Sequence variants of an antibody Fv designed against DNA-binding protein HU

Target, DNA-binding protein HU from Nostoc sp.: MNKGELVDAVAEKASVTKKQADAVLTAALETIIEAVSSGDKVTLVGFGSFESRERKAREGRNPKTNEKMEIPATRVPAFSAGKLFREKVAPPKA

Starting Fv: VH: QVQLVQSGAEVKKPGASVKVSCKASGYTFTKYNMHWVRQAPGQGLEWIGYIFPKNGQAYYNQKFKNRVTMTRDTSTSTAYMELSRLRSEDTAVYYCARFGLLREHYILVMDIWGQGTTLTVSS VL: DIQMTQSPSSLSASVGDRVTITCKASQSLQLLTRNYLNWYQQKPGKAPKLLIYAASILYSGVPSRFSGSGSGTDFTLTISPVQAEDFATYYCQQSFVEPFTFGAGTKLELK

Structure prediction before any mutation:
């Protein structure tokens, strides 16, 4: 399922036009990107949360030369699925 | 009124260090990241890095790796940038700039800049 | 690193002219519908001032004679009509990927 297909499904579920659904979905994604980029956490109760996580500087190797190189500290976006979402996806418990 | 006021001009010799301050007022200091940008005489603008004032985490342009340190004091709403092992090519005006979300379009921008701090590094 | 190529490096104009400054990024600055390209004005001895963000959105308090356009890799700042106070150096800047980078600047000189 790509973005266009998601927009179509959302438009049908919410009884709005495809144009309206696309605008709202895009605005939501852009808002999450900017909030997380600013160091904030976006929490959607019952679904999950979006945040940035630090990756510390570490030693690695150049894949072409196999020489040691430093991999600098960075930040990455991360999603943490909420409990109910994880349970819905998980197989029945033993 | 939103304002960034920087420390005064500095004259240093090669090999020394400098610490520039940037005092924020008129807004919640911990809600906006603080970026640092420099401009050598007659040259363009060069991004140095930024700090998250809420937790003190900083990220640097790799060009300045191991020579720059950014800190802050949330009790005084002041950000600091320290540059070590100074070289003559570090002669520049150093700016702090507030980086944060504009409500109207919810996008991160450098909207408010300090007046600049002139650093001269000469032998 | 994203290279920002700005042209021309300088230009002269009279009050009332239409001036166009271009900025080209070495890779796309677009994520979804947003273009992470900003324009700044800098007068001698002063800090840069934000003019335009997100390629085309005018910053609060900036006169409407300034406008921005473009997307992806190609962007344009237009000043029409040029006023005497518009003598300055103009910089484009990408805020898409760190390190954030600036164009080399365009100096607008009044004839």
């Amino acid at each position: 399922m790509n973005k266009g297909e998601l927009v179509d499904a959302v438009a049908e579920k919410a009884s709005v036009t495809k144009k309206q659904a696309d605008a709202v979905l895009t605005a939501a994604l852009e808002t999450i990107i900017e909030a997380v980029s600013s160091g904030d956490k976006v929490t959607l109760v019952g679904f999950g949360s979006f945040e940035s996580r630090e990756r510390k500087a570490r030693e690695g190797r150049n894949p072409k030369t196999n020489e040691k190189m430093e991999i600098p500290a960075t930040r990455v976006p991360a999603f943490s699925a909420g409990k109910l979402f994880r349970e819905k996806v998980a197989p029945p418990k033993a | 009124q939103v304002q960034l006021v920087q420390s005064g001009a500095e004259v240093k010799k090669p090999g020394a260090s400098v610490k520039v301050s940037c005092k924020a007022s008129g807004y919640t200091f911990t809600k906006y990241n603080m970026h640092w940008v420099r401009q050598a005489p007659g040259q363009g603008l060069e991004w140095i890095g930024y700090i998250f004032p809420k937790n003190g985490q900083a990220y640097y342009n790799q060009k300045f790796k191991n020579r720059v340190t950014m800190t802050r004091d949330t009790s005084t709403s002041t950000a600091y940038m320290e540059l070590s092992r100074l070289r003559s090519e570090d002669t520049a005006v150093y700016y702090c700039a507030r980086f944060g979300l504009l409500r109207e379009h919810y996008i991160l921008v450098m909207d408010i800049w300090g007046q600049g701090t002139t650093l001269t590094v000469s032998s | 690193d994203i290279q920002m190529t700005q042209s021309p490096s300088s230009l002269s104009a009279s009050v009332g002219d239409r001036v166009t400054i271009t900025c080209k990024a070495s890779q796309s600055l677009q994520l979804l519908t947003r273009n992470y390209l900003n324009w700044y004005q800098q007068k001698p001895g002063k800090a840069p001032k934000l003019l335009i963000y997100a390629a085309s959105i005018l910053y609060s308090g900036v006169p409407s004679r300034f406008s921005g356009s473009g997307s992806g890799t190609d962007f344009t700042l237009t000043i029409s009509p040029v006023q005497a106070e518009d003598f300055a150096t103009y910089y484009c800047q990408q805020s898409f990927v760190e390190p954030f980078t600036f164009g080399a600047g365009t100096k607008l000189e009044l004839k």

Heavy- and light-chain residues carry the prefixes H: and L:, target residues carry none, and numbering is sequential along each chain. Every structure and every verdict on binding came from computational prediction, not measurement.

The site comprised a helical stretch from Thr26 to Ser38, the adjoining Gly39, and a strand-and-loop patch made of Glu54, Glu70 and Pro72 to Arg75. In the starting model, CDR-L1 and CDR-H3 lay against the helix, while CDR-H2 and nearby framework residues faced the patch. Each trial was made from, and compared with, the parent sequence, meaning the best design up to that point.

In trial 1, the H:Gln57Tyr/H:Tyr106Leu/H:Leu108Asn/L:Leu32Trp form was predicted to perform far worse against the target than the parent sequence. Originally, H:Gln57 hydrogen-bonded to Glu54, H:Tyr106 lay against Thr31 and Glu34, H:Leu108 against Ser37 and Ser38, and L:Leu32 against Leu29 and Glu30. The variant could not be placed reliably on the target, and no single edit could be blamed.

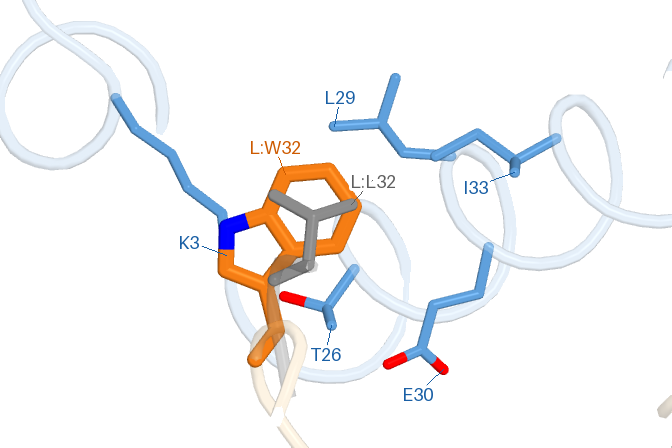
L:Leu32Trp near Thr26, Leu29, Glu30 and Ile33, with the old side chain in gray, the new one in orange and target residues in blue. In every panel, a dashed line is a polar contact in that particular model; only those that persist from model to model count as bonds in the text.

In trial 2, the model suggested that H:Tyr59Ser/H:Tyr106His/H:Ile107Ala/L:Arg34His greatly hindered recognition of the target. L:Arg34 had formed a salt bridge with Glu30, which a shorter, mostly neutral histidine would be unlikely to keep. The other edits shrank side chains that had met Arg75, Thr31 or Glu34. No dependable bound structure emerged to separate these effects.

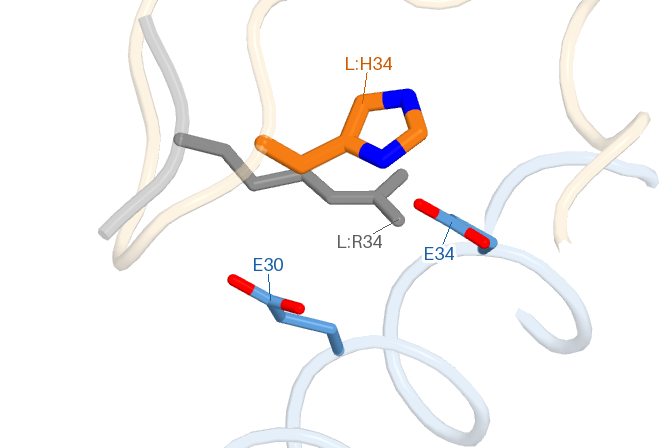
L:Arg34His with target Glu30 and Glu34.

Against the parent sequence, H:Ile107Val (trial 3) was predicted to leave binding about unchanged. Both of these branched side chains only grazed Glu34 from CDR-H3, so one methyl group apparently mattered little. Elsewhere, H:Leu101 gained contact with Ala35, while some packing on Arg75, Glu34 and Glu30 was lost. The edit was not kept.

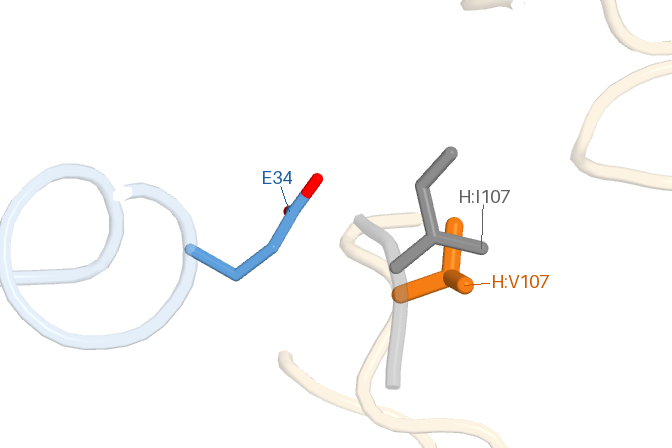
H:Ile107Val beside target Glu34.

Trial 4 concerned H:Asn33Leu, which raised predicted affinity relative to the parent sequence. The CDR-H1 asparagine had scarcely reached Ser37 and Ser38, whereas leucine packed against Ser38, and H:Tyr59 picked up a contact with Ala73. A nonpolar side chain probably covered this end of the helix better than an amide with no hydrogen-bond partner on the target. The edit was carried forward.

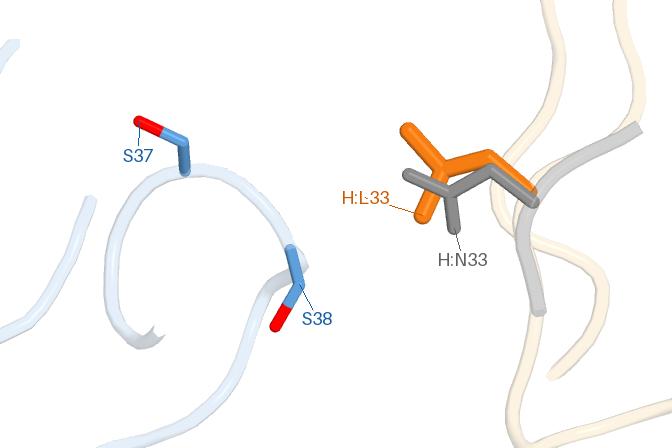
H:Asn33Leu with target Ser37 and Ser38.

For H:Leu108Glu (trial 5), the model expected binding to fall sharply. This CDR-H3 leucine had rested on Ser37 and Ser38 and made a backbone hydrogen bond to Glu34. The variant had no reliable bound position, plausibly because the edit replaced a packing group with a carboxylate, costly to bury and close to the like charge of Glu34.

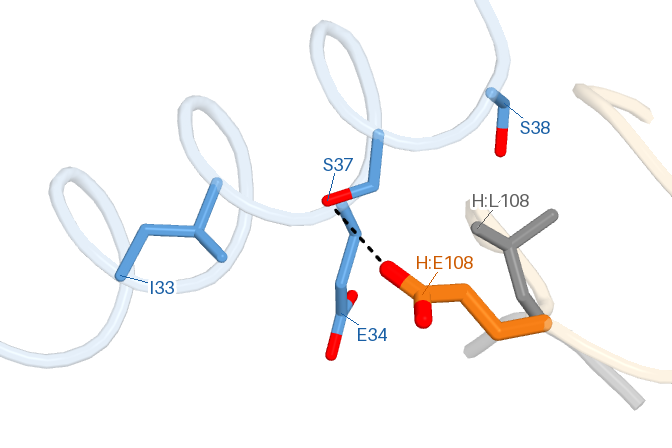
H:Leu108Glu with target Ile33, Glu34, Ser37 and Ser38.

Given H:Leu101Ile (trial 6), the variant was expected to surpass the parent sequence in binding the target. Both isomers packed against Glu34 and Ser38 from CDR-H3, so the contacts did not explain the gain. Branching nearer the backbone may have steadied the loop or improved the fit. The edit joined H:Asn33Leu in the parent sequence.

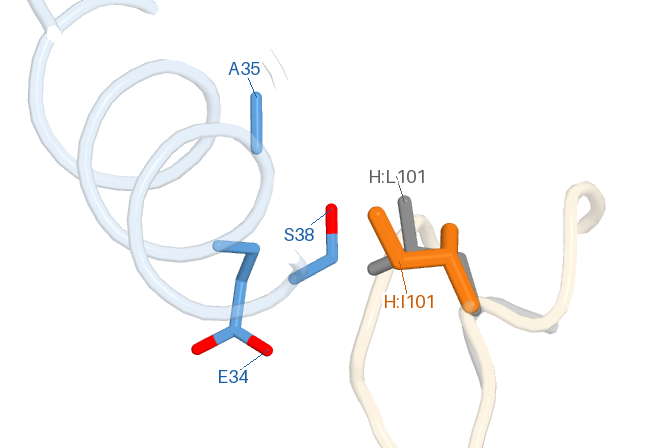
H:Leu101Ile with target Glu34, Ala35 and Ser38.

In trial 7, the H:Gln57Asn form was predicted to perform far worse than the parent sequence. The shorter CDR-H2 amide still touched and hydrogen-bonded to Glu54, and new hydrogen bonds linked H:Asn55 to Glu54, the H:Ile107 backbone to Glu34 and the L:Arg34 backbone to Glu30. However, H:Tyr59 lost the hydrogen bond it had by then formed with Glu54, H:Leu33 left Ser38, and H:Phe52 left Arg75. Reaching Glu54 with a shorter side chain may have shifted the heavy chain at the expense of these contacts.

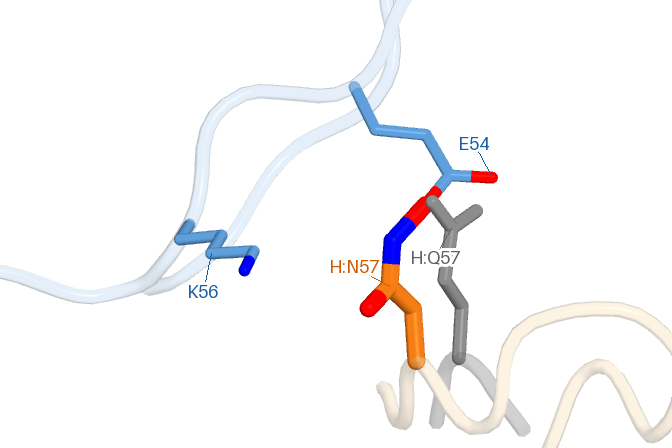
H:Gln57Asn with target Glu54 and Lys56.

In trial 8, the model suggested that H:Phe52Leu/H:Leu102Ile/L:Tyr59Gln/L:Phe96Leu enhanced recognition of the target. Of these positions, only H:52 in CDR-H2 was in steady contact: phenylalanine had covered Gly39 and Arg75, and leucine retained Arg75, so a ring seemed unnecessary there. H:Gln57 also lost its hydrogen bond to Glu54 while staying packed against it. These changes neither explained the gain nor singled out an edit, and all four were carried forward.

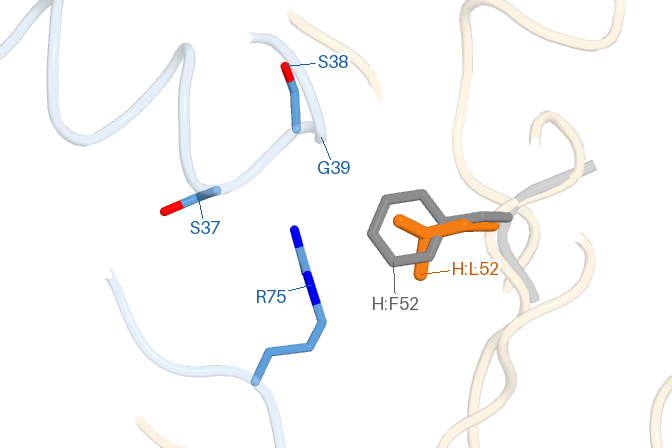
H:Phe52Leu with target Ser37, Ser38, Gly39 and Arg75.

Against the parent sequence, H:Ile101Asn/H:Tyr106Asn/L:Leu32Ala/L:Arg34Tyr (trial 9) was predicted to make the Fv a much poorer binder. The two CDR-H3 residues had together covered Thr31, Glu34, Ala35 and Ser38, and the two in CDR-L1 had held Leu29 and Glu30. No credible complex was obtained, perhaps because the edits removed both nonpolar surface along the helix and the positive partner of Glu30.

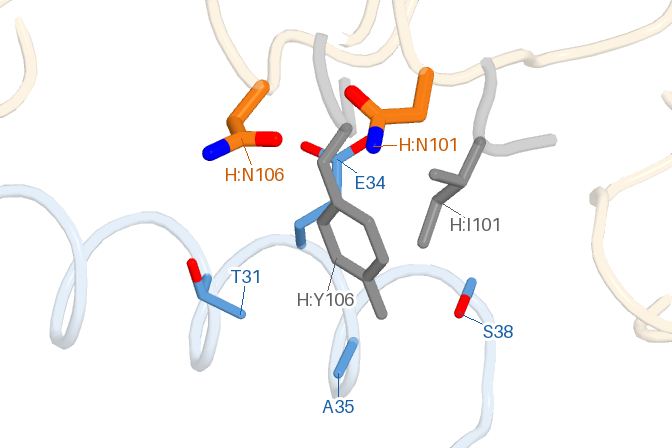
H:Ile101Asn/H:Tyr106Asn with target Thr31, Glu34, Ala35 and Ser38.

Trial 10 concerned L:Tyr36Asn, which lowered predicted affinity relative to the parent sequence. The CDR-L1 tyrosine had both packed against Glu34 and hydrogen-bonded to it. Asparagine, although also a hydrogen-bond donor, was presumably too short and made no lasting contact. H:Leu108 gained packing on Glu34 and H:Tyr50 on Arg75, but H:Ile101 came away from Ser38 and H:Ile107 from Glu34.

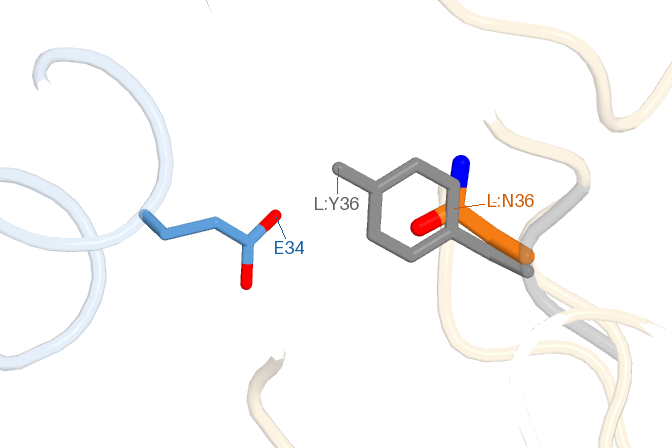
L:Tyr36Asn beside target Glu34.

For L:Leu32His (trial 11), the model expected binding to fall steeply. The CDR-L1 leucine had sat against Leu29 and Glu30, and with histidine the Fv had no well-defined placement. A flat, polar ring probably suited the nonpolar surface around Leu29 poorly. Tryptophan and alanine here had also featured in large predicted losses, though alongside other edits.

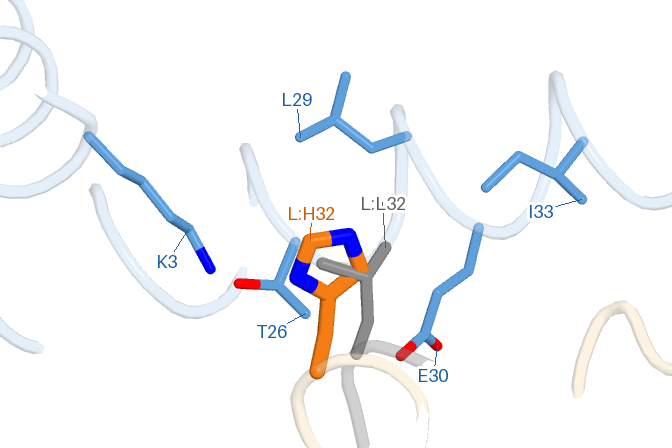
L:Leu32His with target Thr26, Leu29, Glu30 and Ile33.

Given H:Tyr106Arg (trial 12), the variant was expected to fall short of the parent sequence in binding the target. The CDR-H3 tyrosine had spanned Thr31, Glu34 and Ala35, whereas arginine only brushed the first two and formed no salt bridge. H:Leu108 gained packing on Glu34, but H:Ile101 lost Ser38 and H:Ile107 lost Glu34. A complementary charge apparently could not replace the broad face of the ring.

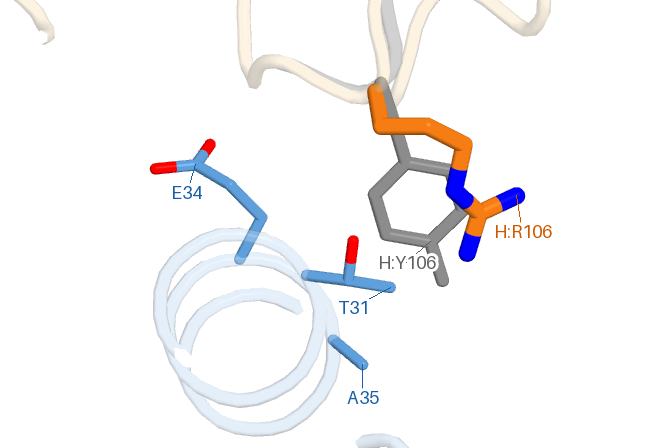
H:Tyr106Arg with target Thr31, Glu34 and Ala35.

In trial 13, the H:Tyr106Ala form was predicted to perform worse than the parent sequence. Alanine reached only Thr31, and the same H:Ile101 and H:Ile107 contacts disappeared as with arginine. New packing of H:Ile101 on Ala35 and H:Tyr50 on Arg75, and a salt bridge from H:Lys65 to Glu70, did not compensate. The tyrosine may therefore have both covered the helix and positioned its loop neighbours.

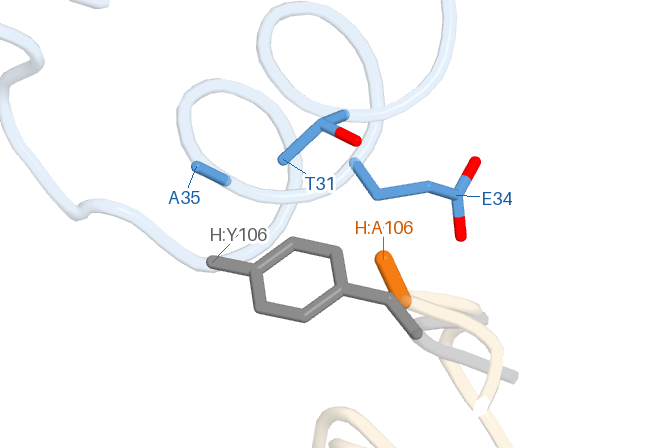
H:Tyr106Ala with target Thr31, Glu34 and Ala35.

In trial 14, the model suggested that H:Leu33Asn/H:Gln57Lys/H:Ile101Leu/H:Tyr106Leu strongly hindered recognition of the target. H:Lys57 formed a salt bridge with Glu54, but H:Tyr59 lost its hold on that residue and H:Leu52 left Arg75. On the helix, H:Asn33 hardly reached Ser38, H:Leu101 had no stable contact, and H:Leu106 met only Thr31. The combined losses probably outweighed the new ion pair and the added CDR-L1 contacts with Thr26 and Glu30.

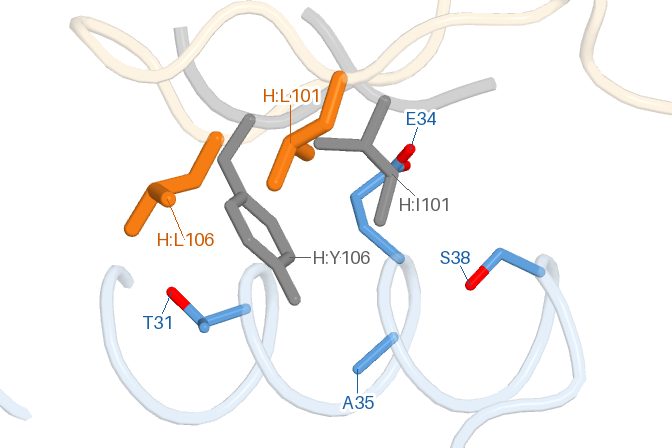
H:Ile101Leu/H:Tyr106Leu with target Thr31, Glu34, Ala35 and Ser38.

Against the parent sequence, H:Tyr50Lys/H:Gln57Lys/H:Tyr106Gln/H:Leu108His (trial 15) was predicted to make the Fv a far poorer binder. H:Tyr50 in CDR-H2 had hydrogen-bonded to Arg75; lysine instead bonded to the Ser37 backbone and brought a like charge close to Arg75. H:Lys57 only skimmed Glu54, H:Gln106 made no steady contact, and H:Tyr59 and H:Leu52 again lost Glu54 and Arg75, respectively. H:His108 hydrogen-bonded to the Glu34 backbone and to Ser37 and Ser38, where leucine had packed, but such gains apparently did not offset the repulsion and lost contacts.

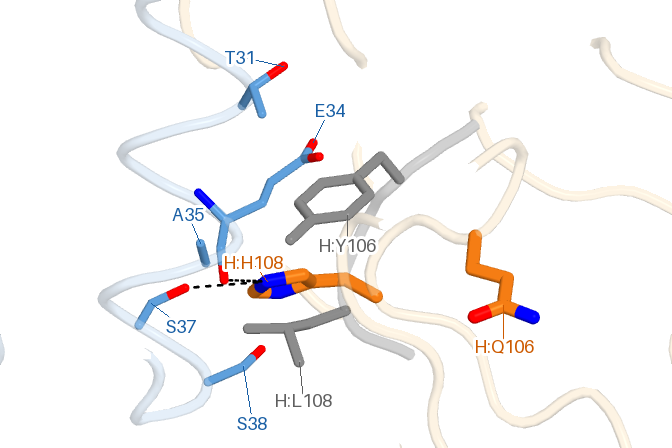
H:Tyr106Gln/H:Leu108His with target Thr31, Glu34, Ala35, Ser37 and Ser38.

Trial 16 concerned H:Tyr50Glu/H:Tyr59Asn/H:Ile107Ser/L:Tyr36Glu, which greatly lowered predicted affinity relative to the parent sequence. H:Tyr50 had bonded to Arg75, H:Tyr59 had stretched across Glu54 and Ala73 to Arg75, and the other two had met Glu34. Glutamate at H:50 could in principle pair with Arg75, but the set removed three aromatic rings and put an acid in place of a Glu34 partner. The complex was too uncertain for the loss to be apportioned.

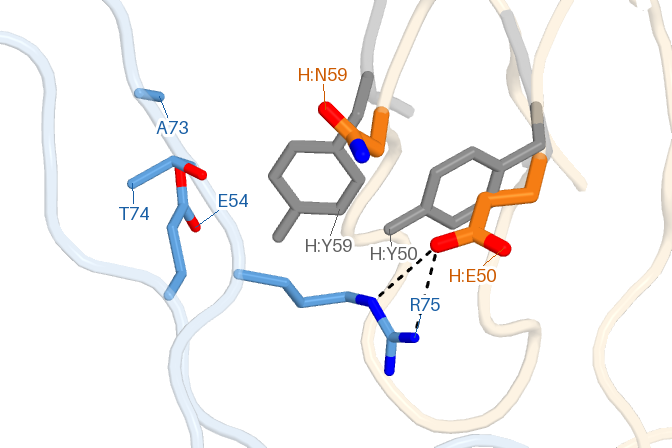
H:Tyr50Glu/H:Tyr59Asn with target Glu54, Ala73, Thr74 and Arg75.

The best design overall was that of trial 8, carrying H:Asn33Leu/H:Phe52Leu/H:Leu101Ile/H:Leu102Ile/L:Tyr59Gln/L:Phe96Leu. It was predicted to bind far better than the starting Fv, and its interface was modelled with confidence.

Final Fv: VH: QVQLVQSGAEVKKPGASVKVSCKASGYTFTKYLMHWVRQAPGQGLEWIGYILPKNGQAYYNQKFKNRVTMTRDTSTSTAYMELSRLRSEDTAVYYCARFGIIREHYILVMDIWGQGTTLTVSS VL: DIQMTQSPSSLSASVGDRVTITCKASQSLQLLTRNYLNWYQQKPGKAPKLLIYAASILQSGVPSRFSGSGSGTDFTLTISPVQAEDFATYYCQQSLVEPFTFGAGTKLELK

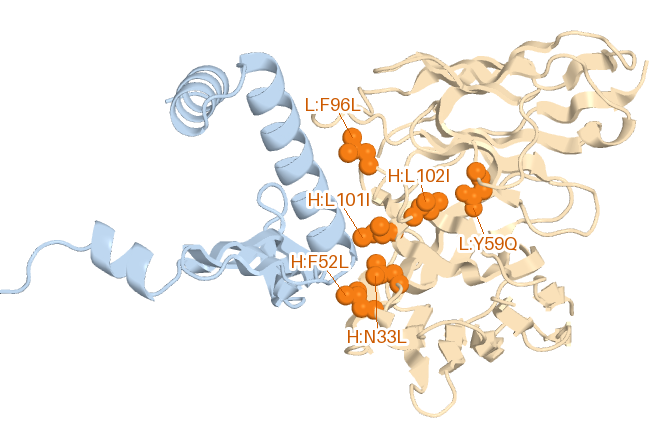
The whole final complex, with the target in pale blue, the Fv in pale orange and side chains that differ from the start as orange spheres.

Along the helix, the predictions favored mostly nonpolar coverage: leucine at H:33 and H:108 near Ser38, isoleucine at H:101, tyrosine at H:106 across Thr31, Glu34 and Ala35, and leucine at L:32 against Leu29. Glu34 was best served by the long hydrogen-bonding side chain of L:Tyr36. Glu30 was held by L:Thr33 and L:Arg34, although neither was tested alone. On the strand-and-loop patch, the favored design had glutamine at H:57 and tyrosine at H:59 on Glu54, with H:Tyr50 and H:Leu52 on Arg75; of these, only H:57 was varied singly.

The predictions disfavored an acid at H:108, histidine at L:32, shortening H:57 or L:36 to asparagine, and giving up the tyrosine at H:106. In the variants that traded existing packing for new hydrogen bonds or salt bridges, the exchange was not predicted to pay.